Scientist: A tyrosine on a loop of MreC, a bacterial cell shape protein, lies among the side chains of our helical minibinder.

The target sequence is MIPSLVISREPGNWFNSVIIDRGRADGVKENMAVATYYGLVGRVVSVDSHTAKVLLILDQRSAVGGMIQRSRDIGVVKGSESNYCYMEYLSHDADIKINDIVITSGLGSIFPKGIKIGRVVGVEKEKHALFQDVLIRPEVDFTKLEEVFVVKKPE

The starting binder is MTEEDKEELREFMKSRGLTKEAKQQIAEFAEGFFKSPEQKAKSSPSTVEMFKFLLEELKKLEAEEKQ

Co-folded model of the target and the binder:
């Protein structure tokens, strides 16, 4: 893991991306996961020699494969341009409860399995035949991002 | 999946206004699901069908965007 500091934030778009003080010279590459001790922050989307841009999970361009830790049901955690994310494509039959912990599923190539994303704060089960709507509060406080880690892929 | 289920999923995807980046990430997730025998074994047949259809729709959209 590559310890990094957040050195820039977008004025007026606090929930979209941040710049970190580690780049290609430090082993940072595009599509590496970024986290804090508390949970998932986002992924690296561009890399300069000594800095990198991180797309936050709150951004509508972000979609993260997630899993309900307790039941192992899977879906997609999608940014909403707010302090919340939606977990989508969860089976209608999934047993989802308020305060369930959501972790990265490890399905796909970007995010390793088991990084905490957040907690279920809302469940709307009766709107659709195939899936249910789930509202997630991220564990990370995106207004206070200072120290983050870039997660290297295992060798 | 019934045809009504497929149309509901298509309408949901349209209503979300998915960005190109989000579509790609969702497709990678769905591809990862089908590469995980453990995850497929734990999922209901209807869940497997839903993710199969989702992946097919996302690949169609990706192909259209390359044109």

Colleague: That tyrosine is the target's Y89. The structures are models, and every effect on binding is a prediction drawn from them.

Scientist: Mutations are always in the binder. Take L to Q at position 18, a loop residue against the target's K78, and M to Y at 50, on helix 4 against Y89. Would this candidate beat the start?

Colleague: Probably not; it is predicted to fall far short. Q18 hydrogen-bonds to Y89, while Y50 shifts to the target's S91, L130 and F131. Losing nonpolar cover on Y89 may be costly.

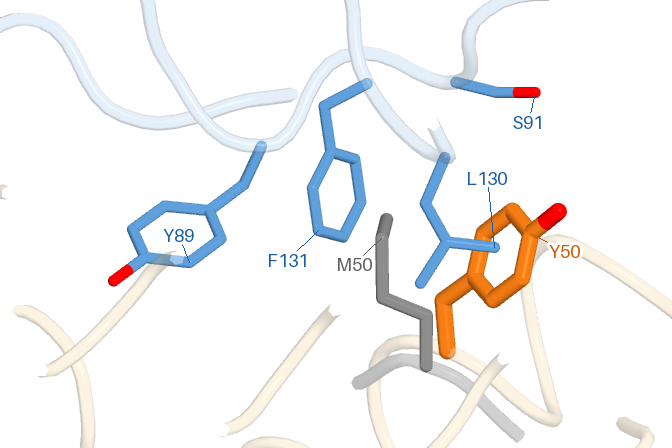
M to Y at 50 near Y89, S91, L130 and F131, with the old side chain gray, the new orange and target residues blue. These views use one predicted model apiece and draw its polar contacts as dashes; the text goes by what most predictions agree on, which may be fewer bonds.

Scientist: Next are E to R at 21, S to E at 36, K to F at 42 and L to Y at 54. E21 meets the target's R61, S36 grazes L107, K42 has no steady partner and L54 rests on Y89. Do we lose affinity?

Colleague: Yes, predicted affinity falls sharply, and no reliable binding pose emerges. Arginine beside R61 could cause charge repulsion.

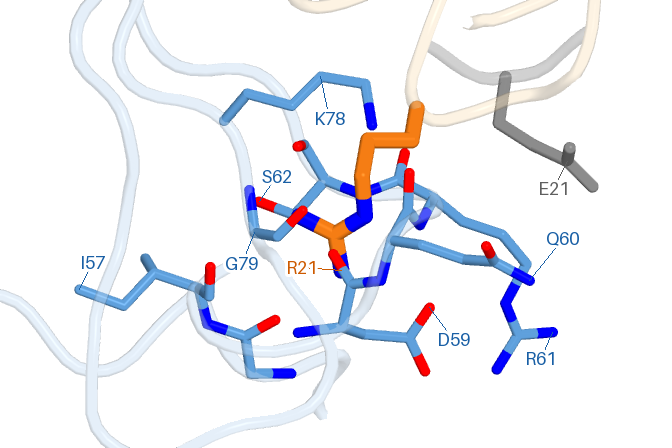
E to R at 21, overlaid on the earlier pose near the target's Q60, R61 and S62.

Scientist: Rate D to G at 5 with F to M at 12, both in helix 1. D5 touches the target's L130, and F12 contacts E88, Y89 and F131.

Colleague: Negative, most likely. G5 only brushes the target, and M12 keeps Y89 and F131 but loses E88. Glycine may loosen the helix, and methionine lacks a flat aromatic face.

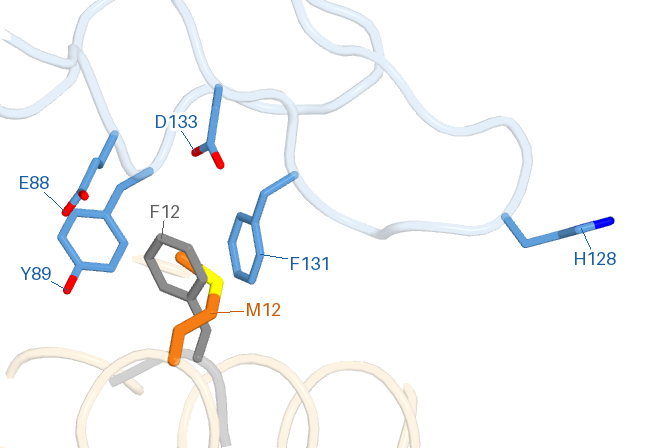
F to M at 12 near the target's E88, Y89 and F131.

Scientist: Consider M to W at 13, R to W at 16, E to N at 28 and L to I at 54. M13 grazes the target's Y89, R16 pairs with E88, E28 skims G108 to I110, and L54 touches Y89. Upgrade or downgrade?

Colleague: A large predicted downgrade. W13 and I54 contact Y89, W16 lies against K78 and E88, and N28 hydrogen-bonds to S109. The lost salt bridge may outweigh those additions.

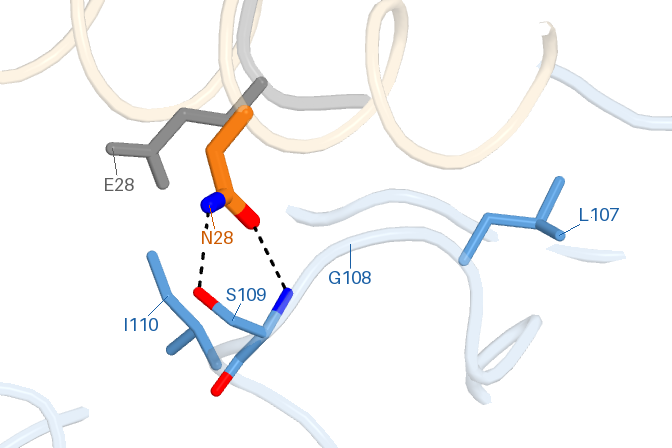
E to N at 28 beside the target's G108, S109 and I110.

Scientist: Suppose M to K at 1 and E to T at 8. M1 brushes the target's L130, while E8 hydrogen-bonds to H128 and the A129 backbone. Would that beat the parent sequence, our best so far?

Colleague: Probably not; it is expected to trail badly. K1 has no steady contact and T8 only leans on L130. Threonine seems too short for glutamate's hydrogen bonds.

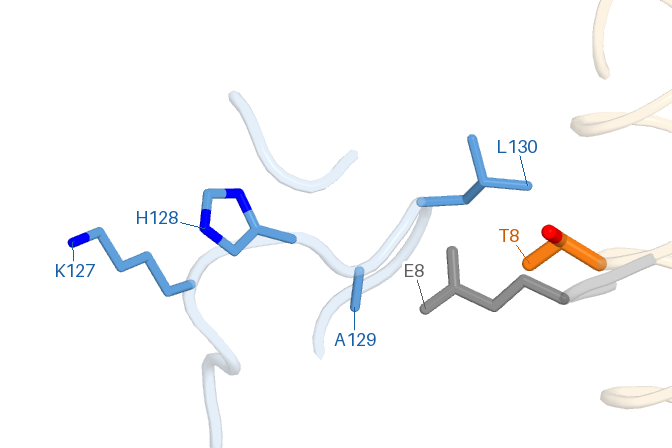
E to T at 8 beside the target's H128, A129 and L130.

Scientist: F12 sits against the target's Y89 and F131, and F33 in helix 2 against I74 and L107. With F to V at 12 and F to N at 33, do we lose affinity?

Colleague: Yes, heavily, by prediction, with no dependable pose. Removing both rings probably leaves those hydrophobic patches poorly covered.

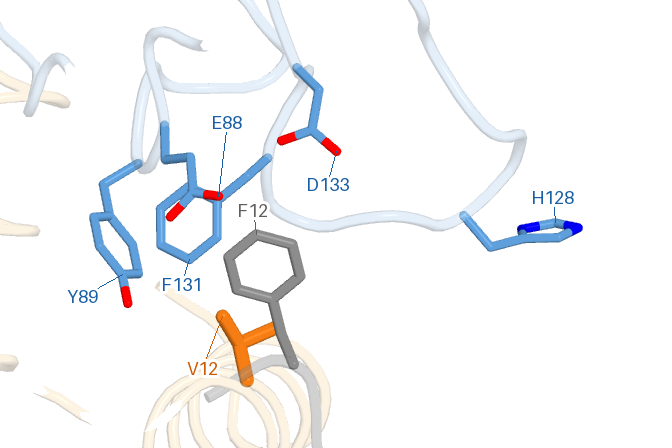
F to V at 12 near the target's E88, Y89 and F131.

Scientist: Rate R to L at 16, L to F at 18, E to R at 28 and L to R at 54. The originals touch the target's E88, K78, the S109 loop and Y89, respectively.

Colleague: Strongly negative, most likely, and the model settles on no pose. Leucine cannot form the E88 salt bridge, and R54 puts charge into nonpolar packing; either could contribute.

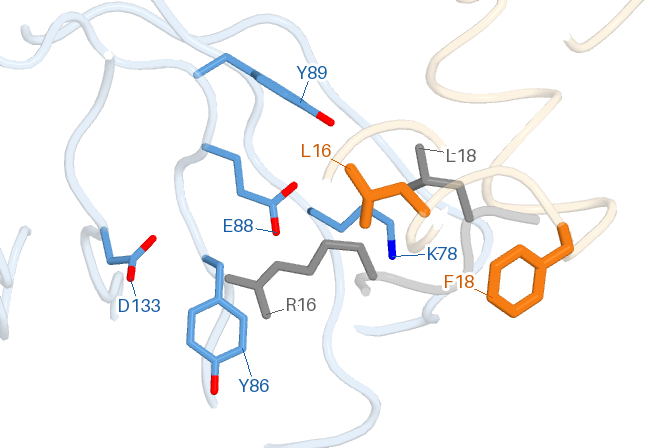
R to L at 16 and L to F at 18, overlaid on the earlier pose near the target's K78, E88 and Y89.

Scientist: Try A to L at 22, F to L at 33, E to D at 38 and Q to R at 39. A22 touches the target's K78, F33 covers I74 and L107, E38 has no regular partner and Q39 meets I74. Upgrade or downgrade?

Colleague: A steep downgrade in the predictions. L22 adds A63, L33 keeps both partners, D38 stays free and R39 moves to L107. The binder's I26 loses A63, perhaps through crowding by L22.

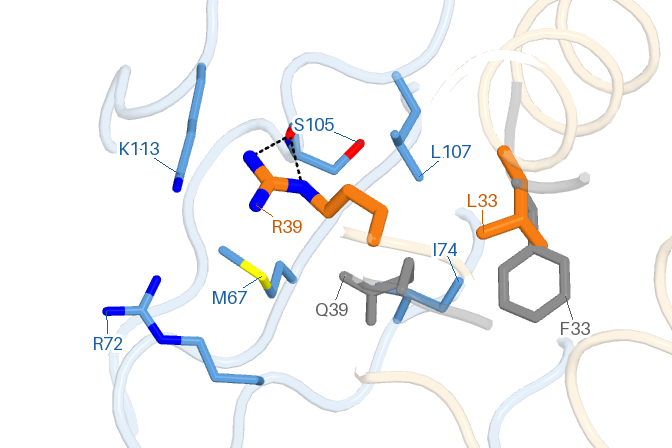
Q to R at 39 and F to L at 33 near the target's I74 and L107.

Scientist: F29 in helix 2 lies across the target's G65, I74, G75, V76 and L107. Would F to L at 29, with E to R at 21 beside R61, beat the parent sequence?

Colleague: Probably not; the computed loss is large, with no convincing pose. Leucine may underfill the surface above those glycines, though R21 is also suspect.

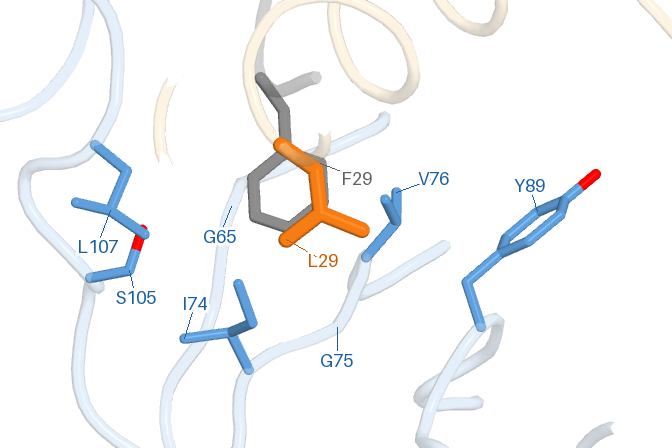
F to L at 29 near the target's G65, I74, V76 and L107.

Scientist: Now F to L at 12, R to L at 16, F to Y at 29 and G to A at 32. These face the target's Y89, E88, V76 and, lightly, L107 and G108. Do we lose affinity?

Colleague: Yes, the predicted drop is severe, and placement is uncertain. Tyrosine's hydroxyl may not fit where F29 sits, but the accompanying mutations obscure the cause.

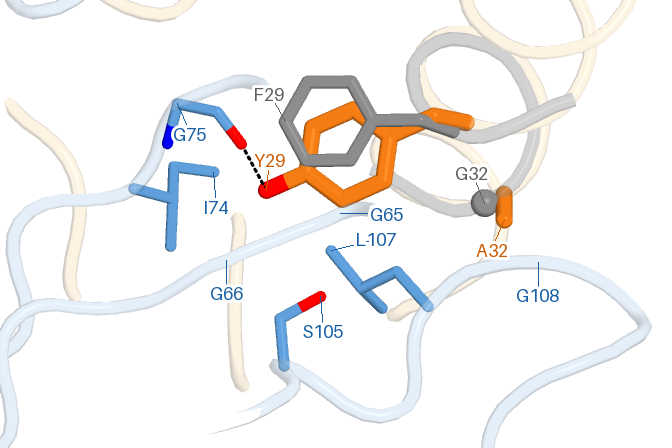
F to Y at 29 and G to A at 32 near the target's G65, I74 and L107.

Scientist: Rate Q to L at 25 with E to D at 28, both in helix 2. Q25 hydrogen-bonds to the target's R43 and the R61 and A63 backbone; E28 skims the S109 loop.

Colleague: Positive, most likely, and this becomes the parent sequence. L25 nestles against R43, S62 and A63, while D28 hydrogen-bonds to S109's side chain and backbone. Nonpolar packing may suit 25 better than polar bonds that compete with water, though the mutations share the credit.

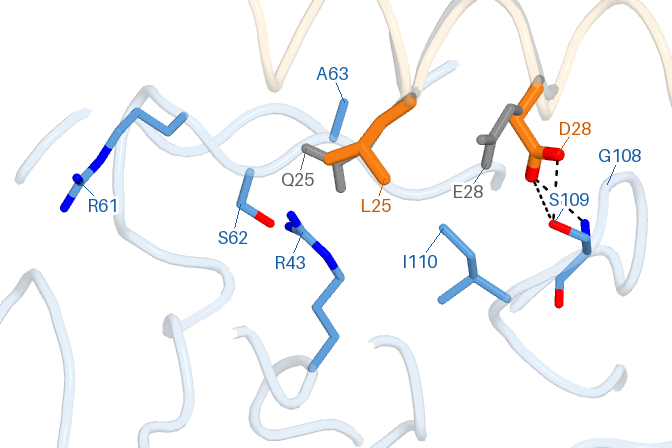
Q to L at 25 and E to D at 28 near the target's R43, A63 and S109.

Scientist: Take E to V at 8, F to N at 12, E to Q at 21 and F to L at 51. The originals contact the target's H128 loop, Y89 and F131, R61, and I74, respectively. Upgrade or downgrade?

Colleague: A predicted downgrade. Q21 gains a hydrogen bond to R43, but V8 disengages, N12 merely grazes Y89 and L51 hardly reaches I74. The smaller side chains apparently surrender too much contact.

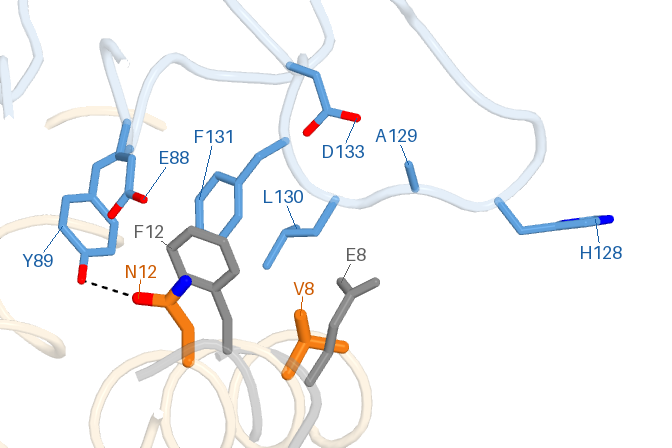
F to N at 12 and E to V at 8 near the target's Y89, H128 and F131.

Scientist: Consider T to S at 19, F to Q at 29, Q to N at 39 and T to V at 47. T19 touches the target's R61, F29 covers G65, V76 and L107, Q39 meets I74 and L107, and T47 grazes S91. Would this beat the parent sequence?

Colleague: Probably not; it is predicted to be far weaker, without a trustworthy pose. A polar amide plausibly substitutes poorly for F29's hydrophobic ring.

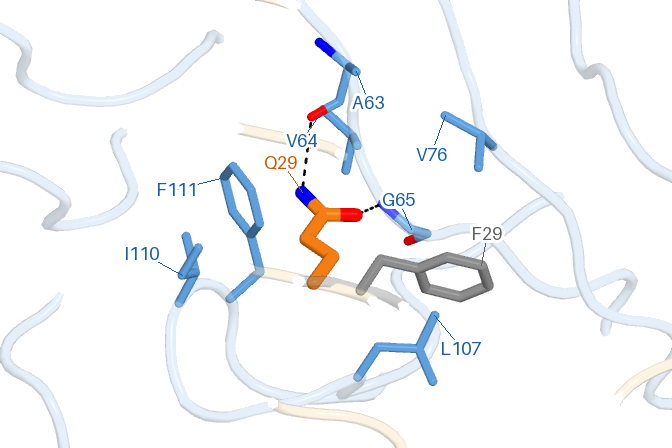
F to Q at 29 near the target's G65, V76 and L107.

Scientist: Next are K to A at 35, Q to E at 39, S to T at 46 and K to N at 66. Neither lysine holds the target, Q39 touches I74 and L107, and S46 brushes S91 and D93. Do we lose affinity?

Colleague: No, we are predicted to gain it, so all four carry forward. E39 keeps L107, T46 brushes S91 and L130, and A35 and N66 remain unengaged. The binder's A22 now meets R61. These contacts hardly explain the gain; a more negative binder might suit the site's arginines and lysines.

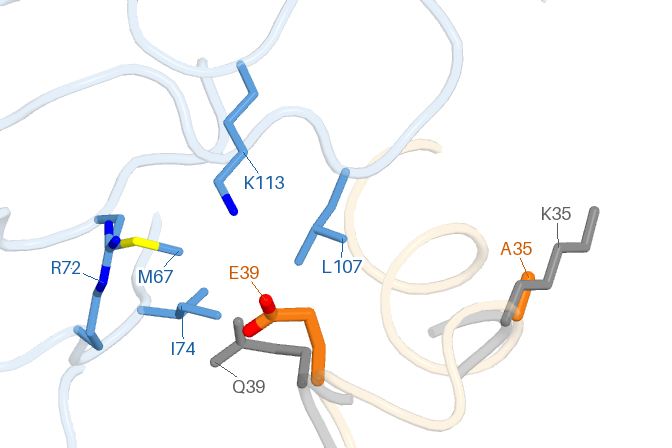
Q to E at 39 and K to A at 35 near the target's R72, L107 and K113.

Scientist: Rate E to L at 8, L to Q at 25, D to E at 28 and A to V at 30. E8 binds the target's H128 loop, L25 touches R43, S62 and A63, D28 bonds to S109, and A30 has no steady contact.

Colleague: Very negative, most likely. L8 loses the backbone hydrogen bonds, Q25 loses S62 and V30 finds no partner. E28 retains the S109 bonds, so the trouble may lie elsewhere.

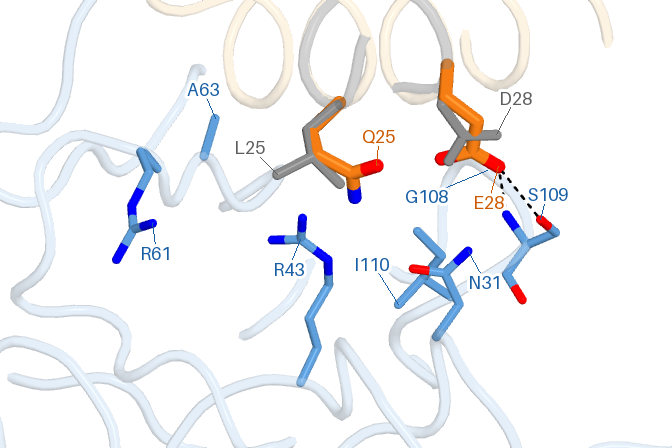
L to Q at 25 and D to E at 28 near the target's R43, A63 and S109.

Scientist: What about D to Q at 5, against the target's L130, with F to R at 12, against E88, Y89 and F131? Upgrade or downgrade?

Colleague: A downgrade, as modeled. Q5 keeps L130. R12 keeps F131 and forms a salt bridge with D133, but leaves E88 and Y89, while the binder's E8 loses H128 and A129. The ion pair seems insufficient compensation.

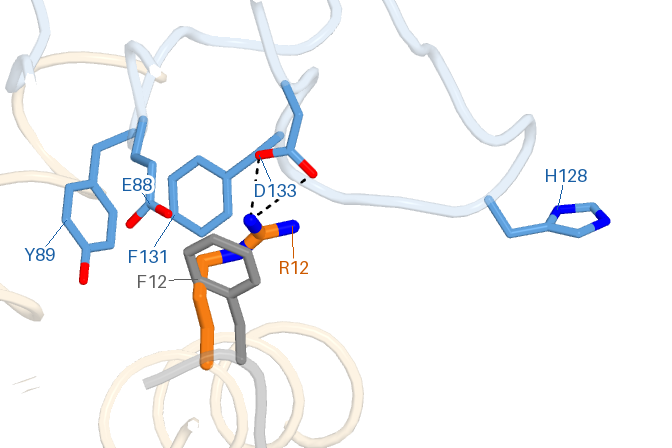
F to R at 12 near the target's Y89, F131 and D133.

Scientist: Pair F to R at 12, at that same aromatic patch, with P to E at 37, which has no steady target contact. Would that beat the parent sequence?

Colleague: Probably not; it is expected to fall short. E37 stays unengaged, R12 again pairs with D133, and the same contacts disappear. That repetition points to the mutation at 12.

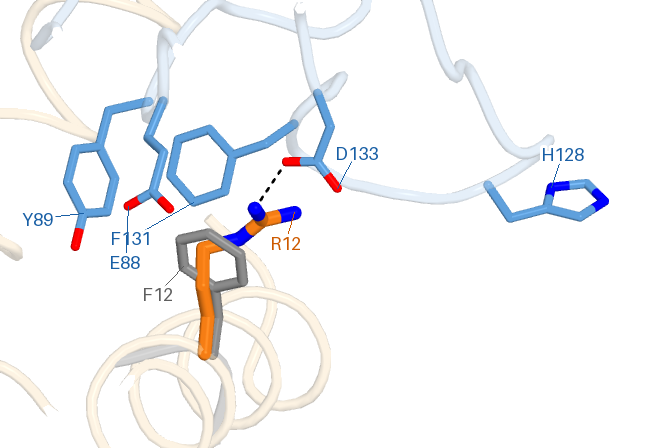
F to R at 12 beside the target's E88, Y89 and D133.

Scientist: Which design comes out best overall?

Colleague: The one carrying L25, D28, A35, E39, T46 and N66, predicted to bind far better than the start, with a confidently modeled interface.

Its sequence is MTEEDKEELREFMKSRGLTKEAKQLIADFAEGFFASPEEKAKSSPTTVEMFKFLLEELKKLEAEENQ

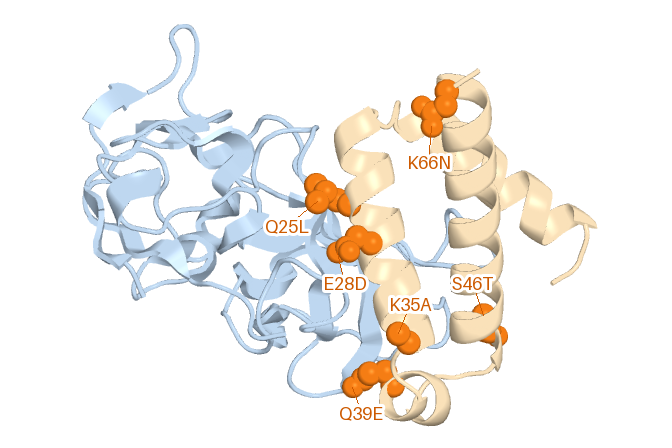
The final complex, with the target pale blue, the binder pale orange and side chains changed from the start as orange spheres.

Scientist: What does this target want from a binder?

Colleague: The predictions favor hydrophobic cover on two patches. The binder's L9, F12, M50 and L54 surround the target's Y89 and F131, while I26, F29, F33 and F51 cover the surface from A63 to I74, V76 and L107. Leucine suits position 25. Around the edges, they favor E8 for the H128 loop, R16 for E88, D28 for S109 and an acidic residue at 39.

They disfavor replacing phenylalanine at 12 or 29, putting arginine at 21 beside R61, and trading ring packing for a new salt bridge. Every candidate combines mutations, so each single-position preference remains an inference.